# Nanobody design review: a Pseudonocardiaceae helix-turn-helix protein

The target is a helix-turn-helix protein from Pseudonocardiaceae.

Target sequence: MSQNLDEFAGNSAADADQARIDAEDCGRLIEVARTEKGWSRTHLAETAGVPETEVIAFEEGRTSPVEPMLSTLLQAMGHI

Starting nanobody, numbered sequentially along the chain: DVQLVESGGGLVHPGGSLRLSCAASGRTSGVLVMGWFRQAPGKDREFVAAIDWILGDTYYADSVQGRFTISRDNDKNSVYLQMNSLKPEDTAVYYCAASSRPRLRDSASYYAYWGRGTQVTVSS

This is the structural model for those sequences.
């Protein structure tokens, strides 16, 4: 949950840019880890117990990289 | 909520070697990058090396490339810095740092967790 004071205009644009960069970075981390294992997005989704559309969105940086999704995907691949 | 404890510092002669260790404890599952910084008296804290916890990719400051090696042991929640061919200018307090952000970064501001430091002194 984001802090209620974080809606201050002074940090909103910088926070949004950093969140987008973090989402893209987390998505690339998952994509690289998955492809190094030779796994399809379908296989990762099935192993992690999540819809394939959510794996696709996460890898493309379109979803917030909040827990538990990052940990769920990494655990499915045996990294954590 | 992540604690980092450095060890392995000491006094060595120029050309010598030391191996630093950093043990992480607490809520470590969110740690994606660990690294080392150093600070000599009267100078700003300087990036040394970083490692990706998941993929194992590494990144080094130019001043230590080829002489220092960062590595990790996931079973022990630890990272190591093997420092070879030490020079007097490597004298500093070395700090372990950790980040929940996934990119290898050389700016101290990207690291949320810090150890208390271990002294490395390279002197004849």
């Amino acid at each position: 949950m984001s802090q209620n004071l974080d809606e201050f205009a002074g940090n909103s644009a910088a926070d949004a840019d950093q969140a987008r960069i973090d989402a893209e970075d987390c998505g690339r981390l998952i994509e690289v880890a998955r492809t190094e294992k030779g796994w399809s997005r379908t296989h990762l989704a099935e192993t992690a117990g999540v819809p394939e559309t959510e794996v696709i969105a996460f890898e493309e940086g379109r979803t917030s990289p909040v827990e538990p999704m990052l940990s769920t995907l990494l655990q499915a691949m045996g990294h954590i | 909520d992540v604690q980092l404890v450095e060890s392995g510092g000491g006094l060595v002669h120029p050309g010598g070697s030391l191996r630093l260790s950093c043990a992480a404890s607490g809520r470590t599952s969110g740690v994606l990058v660990m690294g080392w910084f150093r600070q000599a008296p009267g100078k700003d804290r300087e990036f040394v090396a970083a490692i990706d916890w998941i993929l194992g990719d590494t990144y080094y400051a130019d001043s230590v490339q080829g002489r220092f090696t960062i590595s990790r042991d996931n079973d022990k929640n630890s990272v190591y810095l093997q420092m070879n061919s030490l020079k007097p200018e490597d004298t500093a307090v070395y700090y372990c740092a950790a980040s929940s952000r996934p990119r290898l970064r050389d700016s101290a501001s990207y690291y949320a967790y810090w150890g208390r430091g271990t002294q490395v002194t390279v002197s004849s």

All structures and binding outcomes here are computed, and none is measured.

## I54L/R103Y

Mutating the binder's I54 in CDR2 and R103 in CDR3 together gives a variant predicted to bind more weakly than the starting design. The first mutation moves a branch in an aliphatic side chain, and the second trades a positive charge for an aromatic ring. Neither design has a reliable pose on the target, so the loss cannot be traced to a contact or to either mutation. The starting design remains the baseline.

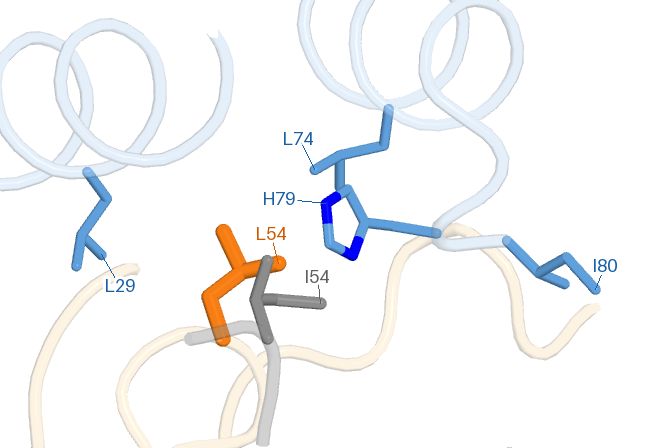
I54L beside target L29, L74, H79 and I80, with the old side chain in gray, the new one in orange and target residues in blue. In every panel, a dashed line is a polar contact in that particular model; the text counts only contacts that most of the models share.

## P102V

With P102V in CDR3, the modelled interface deteriorates. Valine lifts proline's restraint on the backbone while keeping a small nonpolar side chain. The binder's placement is uncertain before and after, which leaves no contacts to explain the result. The mutation is set aside.

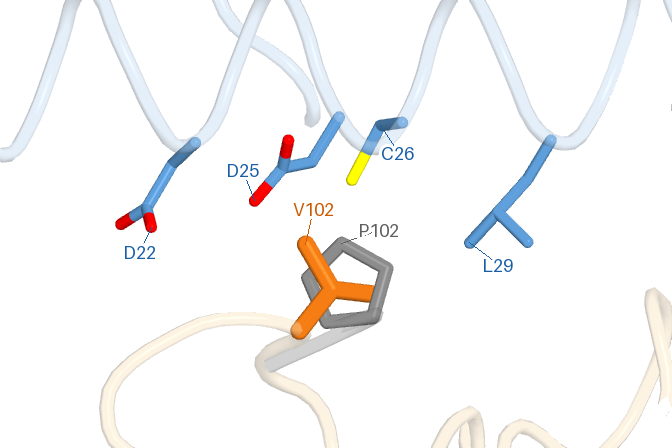
P102V with target D22, D25, C26 and L29.

## I54D

The I54D variant is predicted to bind more weakly. It puts a negative charge in place of a hydrophobic CDR2 side chain, which may be unwelcome on a target rich in acidic residues. With no dependable pose for either design, that is only a guess, and I54 stays.

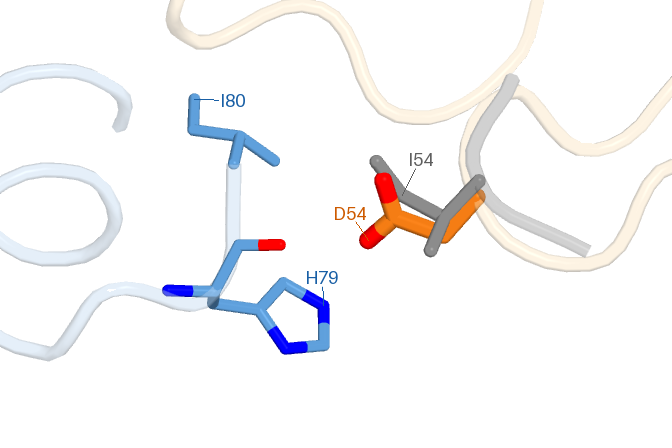
I54D with target H79 and I80, the old binder laid onto the new pose.

## P102G

P102G also makes the modelled interface deteriorate. Glycine removes the side chain and frees the backbone. Both replacements for proline fare worse in this background, perhaps because its rigidity helps the loop, but the pose is still too uncertain to tell. The baseline is unchanged.

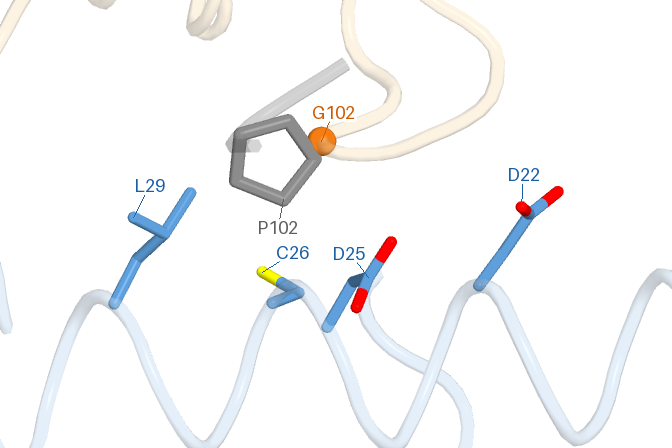
P102G with target D22, D25, C26 and L29.

## D52Q

The modelled interface improves greatly with D52Q in CDR2. The binder now settles into a credible pose, in which Q52 only grazes target L29. So faint a contact does not account for the size of the gain. One plausible inference is that losing aspartate's charge makes it easier for CDR2 to lie against a partly nonpolar patch on an acidic protein. D52Q becomes the baseline.

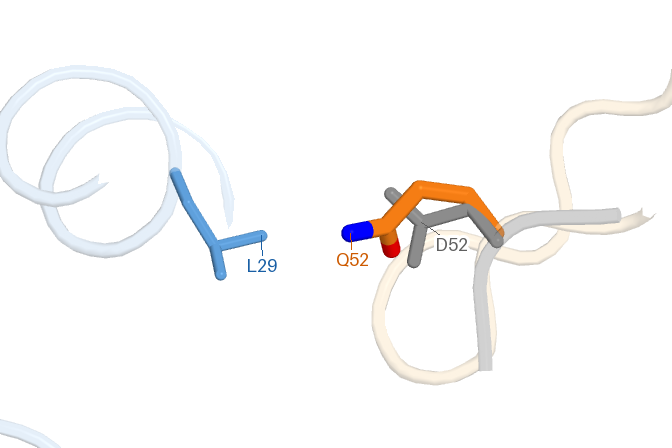
D52Q next to target L29.

## L32Y/P102V

Combining L32Y in CDR1 with P102V in CDR3 yields a variant predicted to bind more tightly. The binder's L32 rests against target L29, whereas Y32 packs against target L70 and L74 and hydrogen-bonds to E67 and S71. Tyrosine suits such a mixed surface, with a ring for the leucines and a hydroxyl for polar partners.

In CDR3, V102 keeps proline's contacts with target D25 and C26 and adds L29. This comparison cannot divide the credit between the mutations, and P102V alone was unfavorable in the starting design. Both are carried into the baseline.

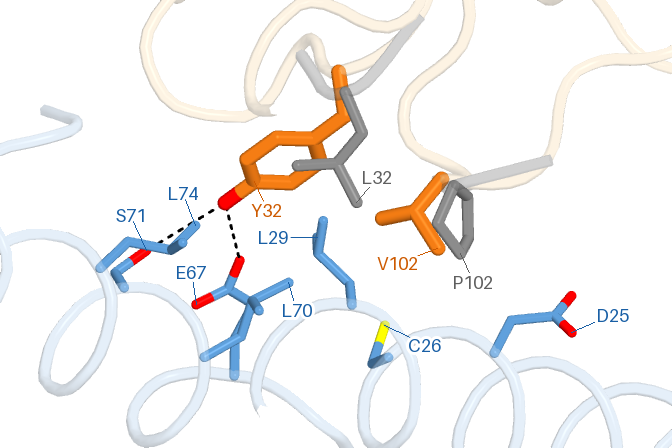
L32Y/P102V with target D25, C26, L29, E67, L70, S71 and L74.

## S107A

S107A leaves predicted binding essentially unchanged. Neither serine nor alanine at this CDR3 position makes a lasting contact with the target, so the hydroxyl appears to offer the interface little. The baseline keeps S107.

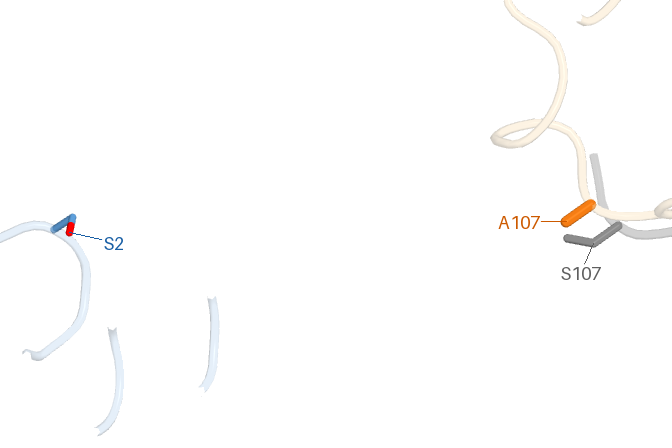
S107A with target S2.

## W53L

Replacing the CDR2 tryptophan through W53L improves the modelled interface. Neither side chain touches the target consistently, so direct contacts do not explain the gain. The smaller residue might let the neighboring I54 and L55 of the binder seat more comfortably. W53L joins the baseline, which is now L32Y/D52Q/W53L/P102V.

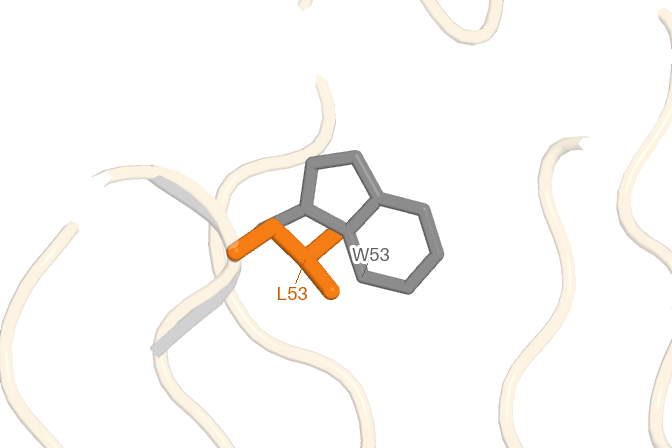
W53L, with no target residue close enough to be drawn.

## I54F/R103Q

The double mutation I54F/R103Q is predicted to bind far more weakly. In the baseline, the binder's I54 nestles against target L29, L74 and H79, while R103 lies against target D25 and forms a salt bridge with it. The variant no longer has a reliable pose at all.

Phenylalanine may be too bulky for the space that isoleucine fills, and neutral glutamine cannot form the salt bridge. Either or both could be responsible, since they change together. Neither is kept.

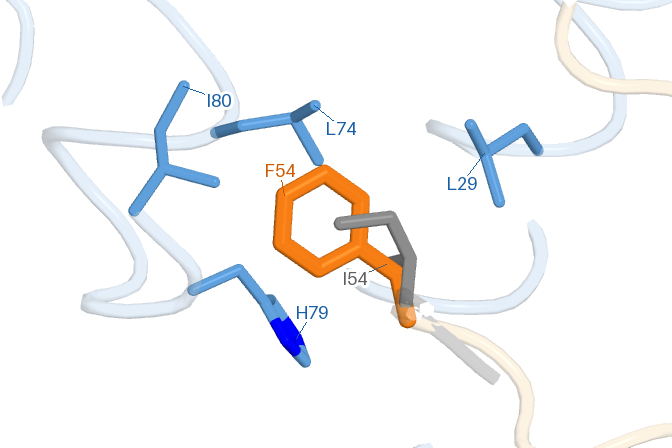
I54F with target L29, L74, H79 and I80, the variant laid onto the earlier design's pose.

## I54T

With I54T alone, the modelled interface deteriorates. T54 still reaches target L29 and H79 but loses L74. Threonine branches like isoleucine, yet it is shorter and carries a hydroxyl, so it probably covers this largely nonpolar patch less well. That reading also fits the earlier loss with the shorter, charged aspartate. The baseline retains I54.

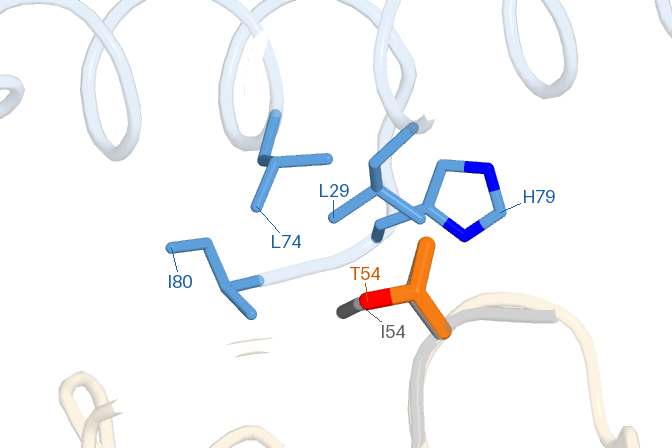
I54T with target L29, L74, H79 and I80.

## Y32L

The reversion Y32L is predicted to bind more weakly. The hydrogen bonds to target E67 and S71 disappear, and firm packing against L70 and L74 gives way to glancing contact with those residues and target L29. Because the binder's V102 remains in place, this variant isolates the tyrosine and shows that it contributes in the current baseline. Leucine is hydrophobic but apparently lacks the reach and the polar tip that the site rewards. Y32 stays.

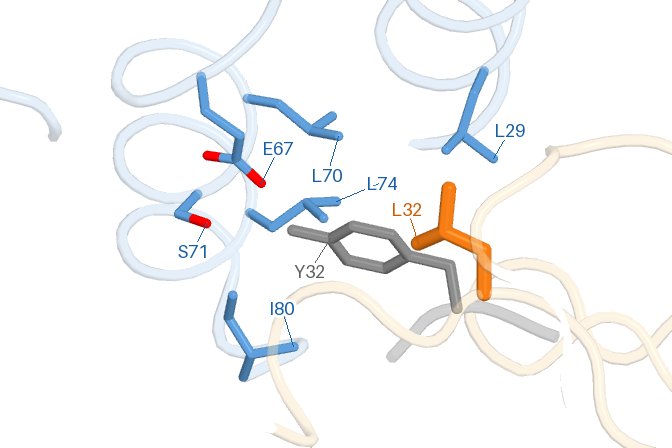
Y32L with target L29, E67, L70, S71, L74 and I80.

## L55I

Predicted binding holds about level with L55I in CDR2. Both side chains pack against target L29, V32 and A33, a nonpolar stretch of helix. The surface seems to accept either branching pattern in an aliphatic residue of this size. With nothing gained, L55 remains in the baseline.

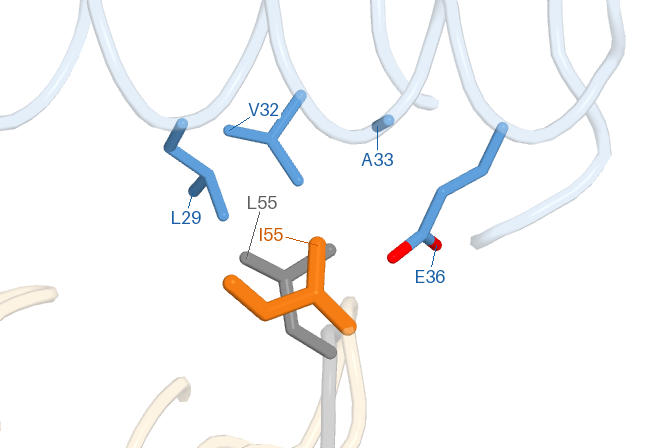
L55I with target L29, V32, A33 and E36.

## L55Y

The modelled interface deteriorates sharply with L55Y. Y55 keeps contact with target L29 and V32 and gains a hydrogen bond to the backbone of L29, but it loses A33. Since leucine and isoleucine perform alike, the likely problem is that a long, flat ring fits this helix face poorly. An added hydrogen bond need not make up for a worse fit, and the mutation is dropped.

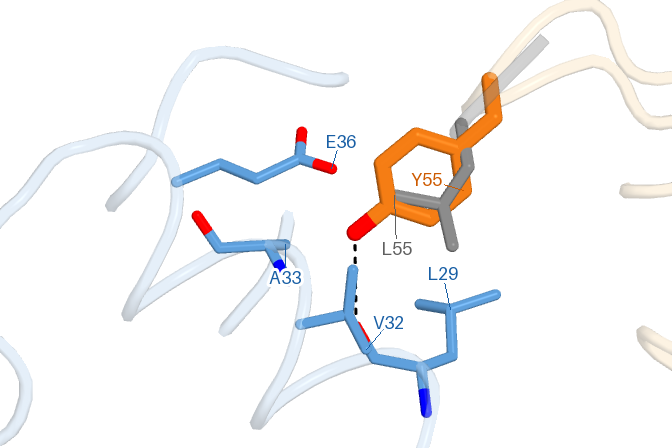
L55Y with target L29, V32, A33 and E36.

## S29N

S29N, in the binder's CDR1, makes no appreciable difference to the modelled interface. Serine and asparagine each just brush target I80, in a loop at the end of the chain. The larger polar side chain finds no new partner, and the baseline stays as it is.

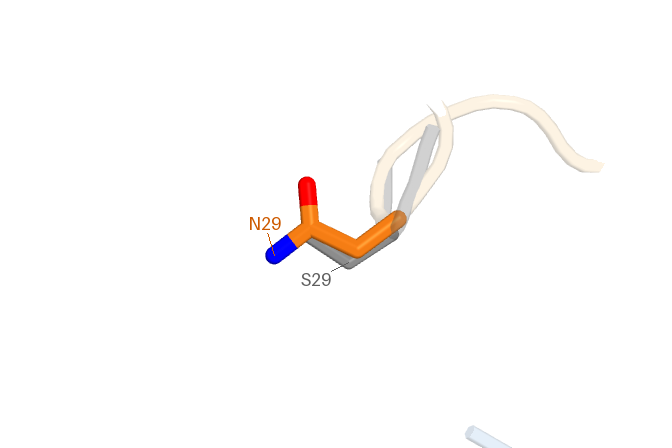
S29N, with no target residue close enough to be drawn.

## S29V

The S29V variant is predicted to bind about as tightly as the baseline. A faint contact with target I80 is exchanged for an equally faint one with S71. Polar and nonpolar replacements both have little effect, which suggests that binder position 29 lies at the rim of the interface. Serine is retained.

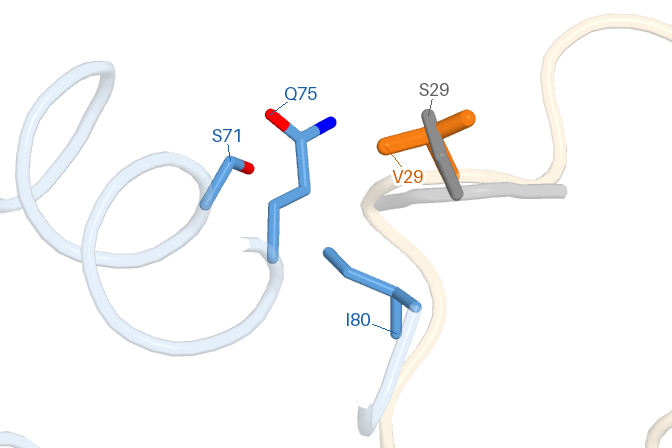
S29V with target S71, Q75 and I80.

## Y32N

With Y32N, the binder is predicted to bind more weakly. N32 makes no persistent contact with the target, so tyrosine's hydrogen bonds to E67 and S71 and its packing against L70 and L74 are all lost.

The pose also shifts. The binder's I54 leaves target L29 and H79, and its L55 leaves target V32. In exchange, Q52 packs against target L29 and L55 against H79, while the binder's D57 comes close to the similarly charged target E36. Together with Y32L, this suggests that neither a smaller nonpolar residue nor a smaller polar one can replace tyrosine, which may also help hold CDR2 in position. The baseline keeps Y32.

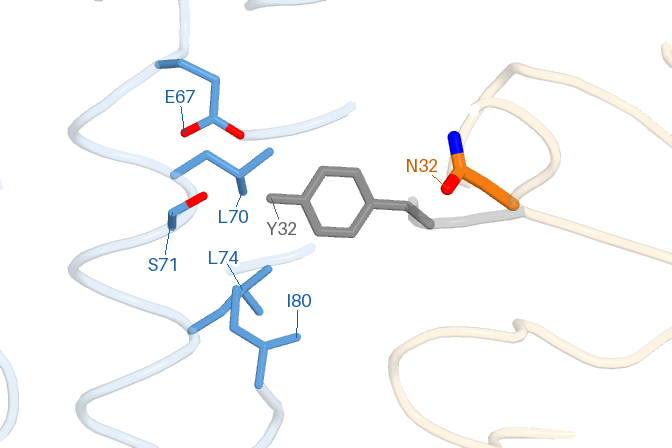
Y32N with target E67, L70, S71, L74 and I80.

## The best design and what the target wants

The best design is L32Y/D52Q/W53L/P102V. It has a confidently modelled interface and is predicted to bind far more tightly than the starting nanobody.

Final sequence: DVQLVESGGGLVHPGGSLRLSCAASGRTSGVYVMGWFRQAPGKDREFVAAIQLILGDTYYADSVQGRFTISRDNDKNSVYLQMNSLKPEDTAVYYCAASSRVRLRDSASYYAYWGRGTQVTVSS

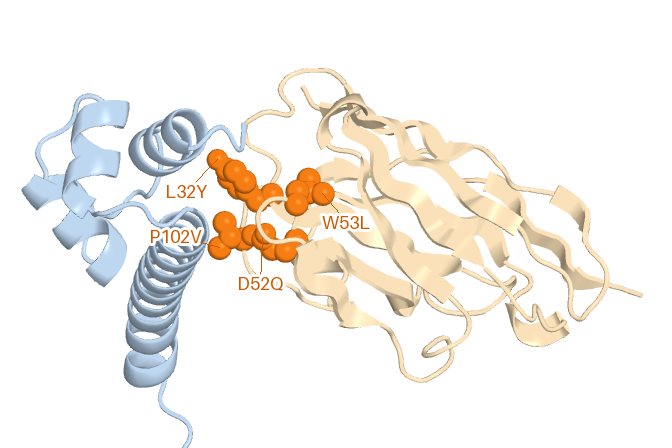
The whole final complex, with the target in pale blue, the binder in pale orange and the side chains that differ from the start as orange spheres.

The predictions favor a binder that covers the nonpolar surface around target L29 and L74 and meets the polar residues beside it. At binder position 32 they favor tyrosine, which packs against target L70 and L74 while hydrogen-bonding to E67 and S71. In CDR2 they favor medium-sized aliphatic side chains: isoleucine at 54 against target L29, L74 and H79, and leucine or isoleucine at 55 against target L29, V32 and A33.

CDR3 completes the modelled interface, with R101 against target Q18, V102 against D25, C26 and L29, and R103 in a salt bridge with D25. A small nonpolar residue at 102 and a positive charge at 103 are sensible to keep, though the evidence is less direct. Valine succeeds only alongside L32Y, R103 is changed only in double mutations, and R101 is never varied.

The predictions also favor glutamine over aspartate at binder position 52 and leucine over tryptophan at 53, although neither makes substantial contact. Binder positions 29 and 107 tolerate the mutations tried. The changes to avoid are a smaller residue at 32, a polar or acidic one at 54, tyrosine at 55, and the combination of an aromatic ring at 54 with loss of the charge at 103.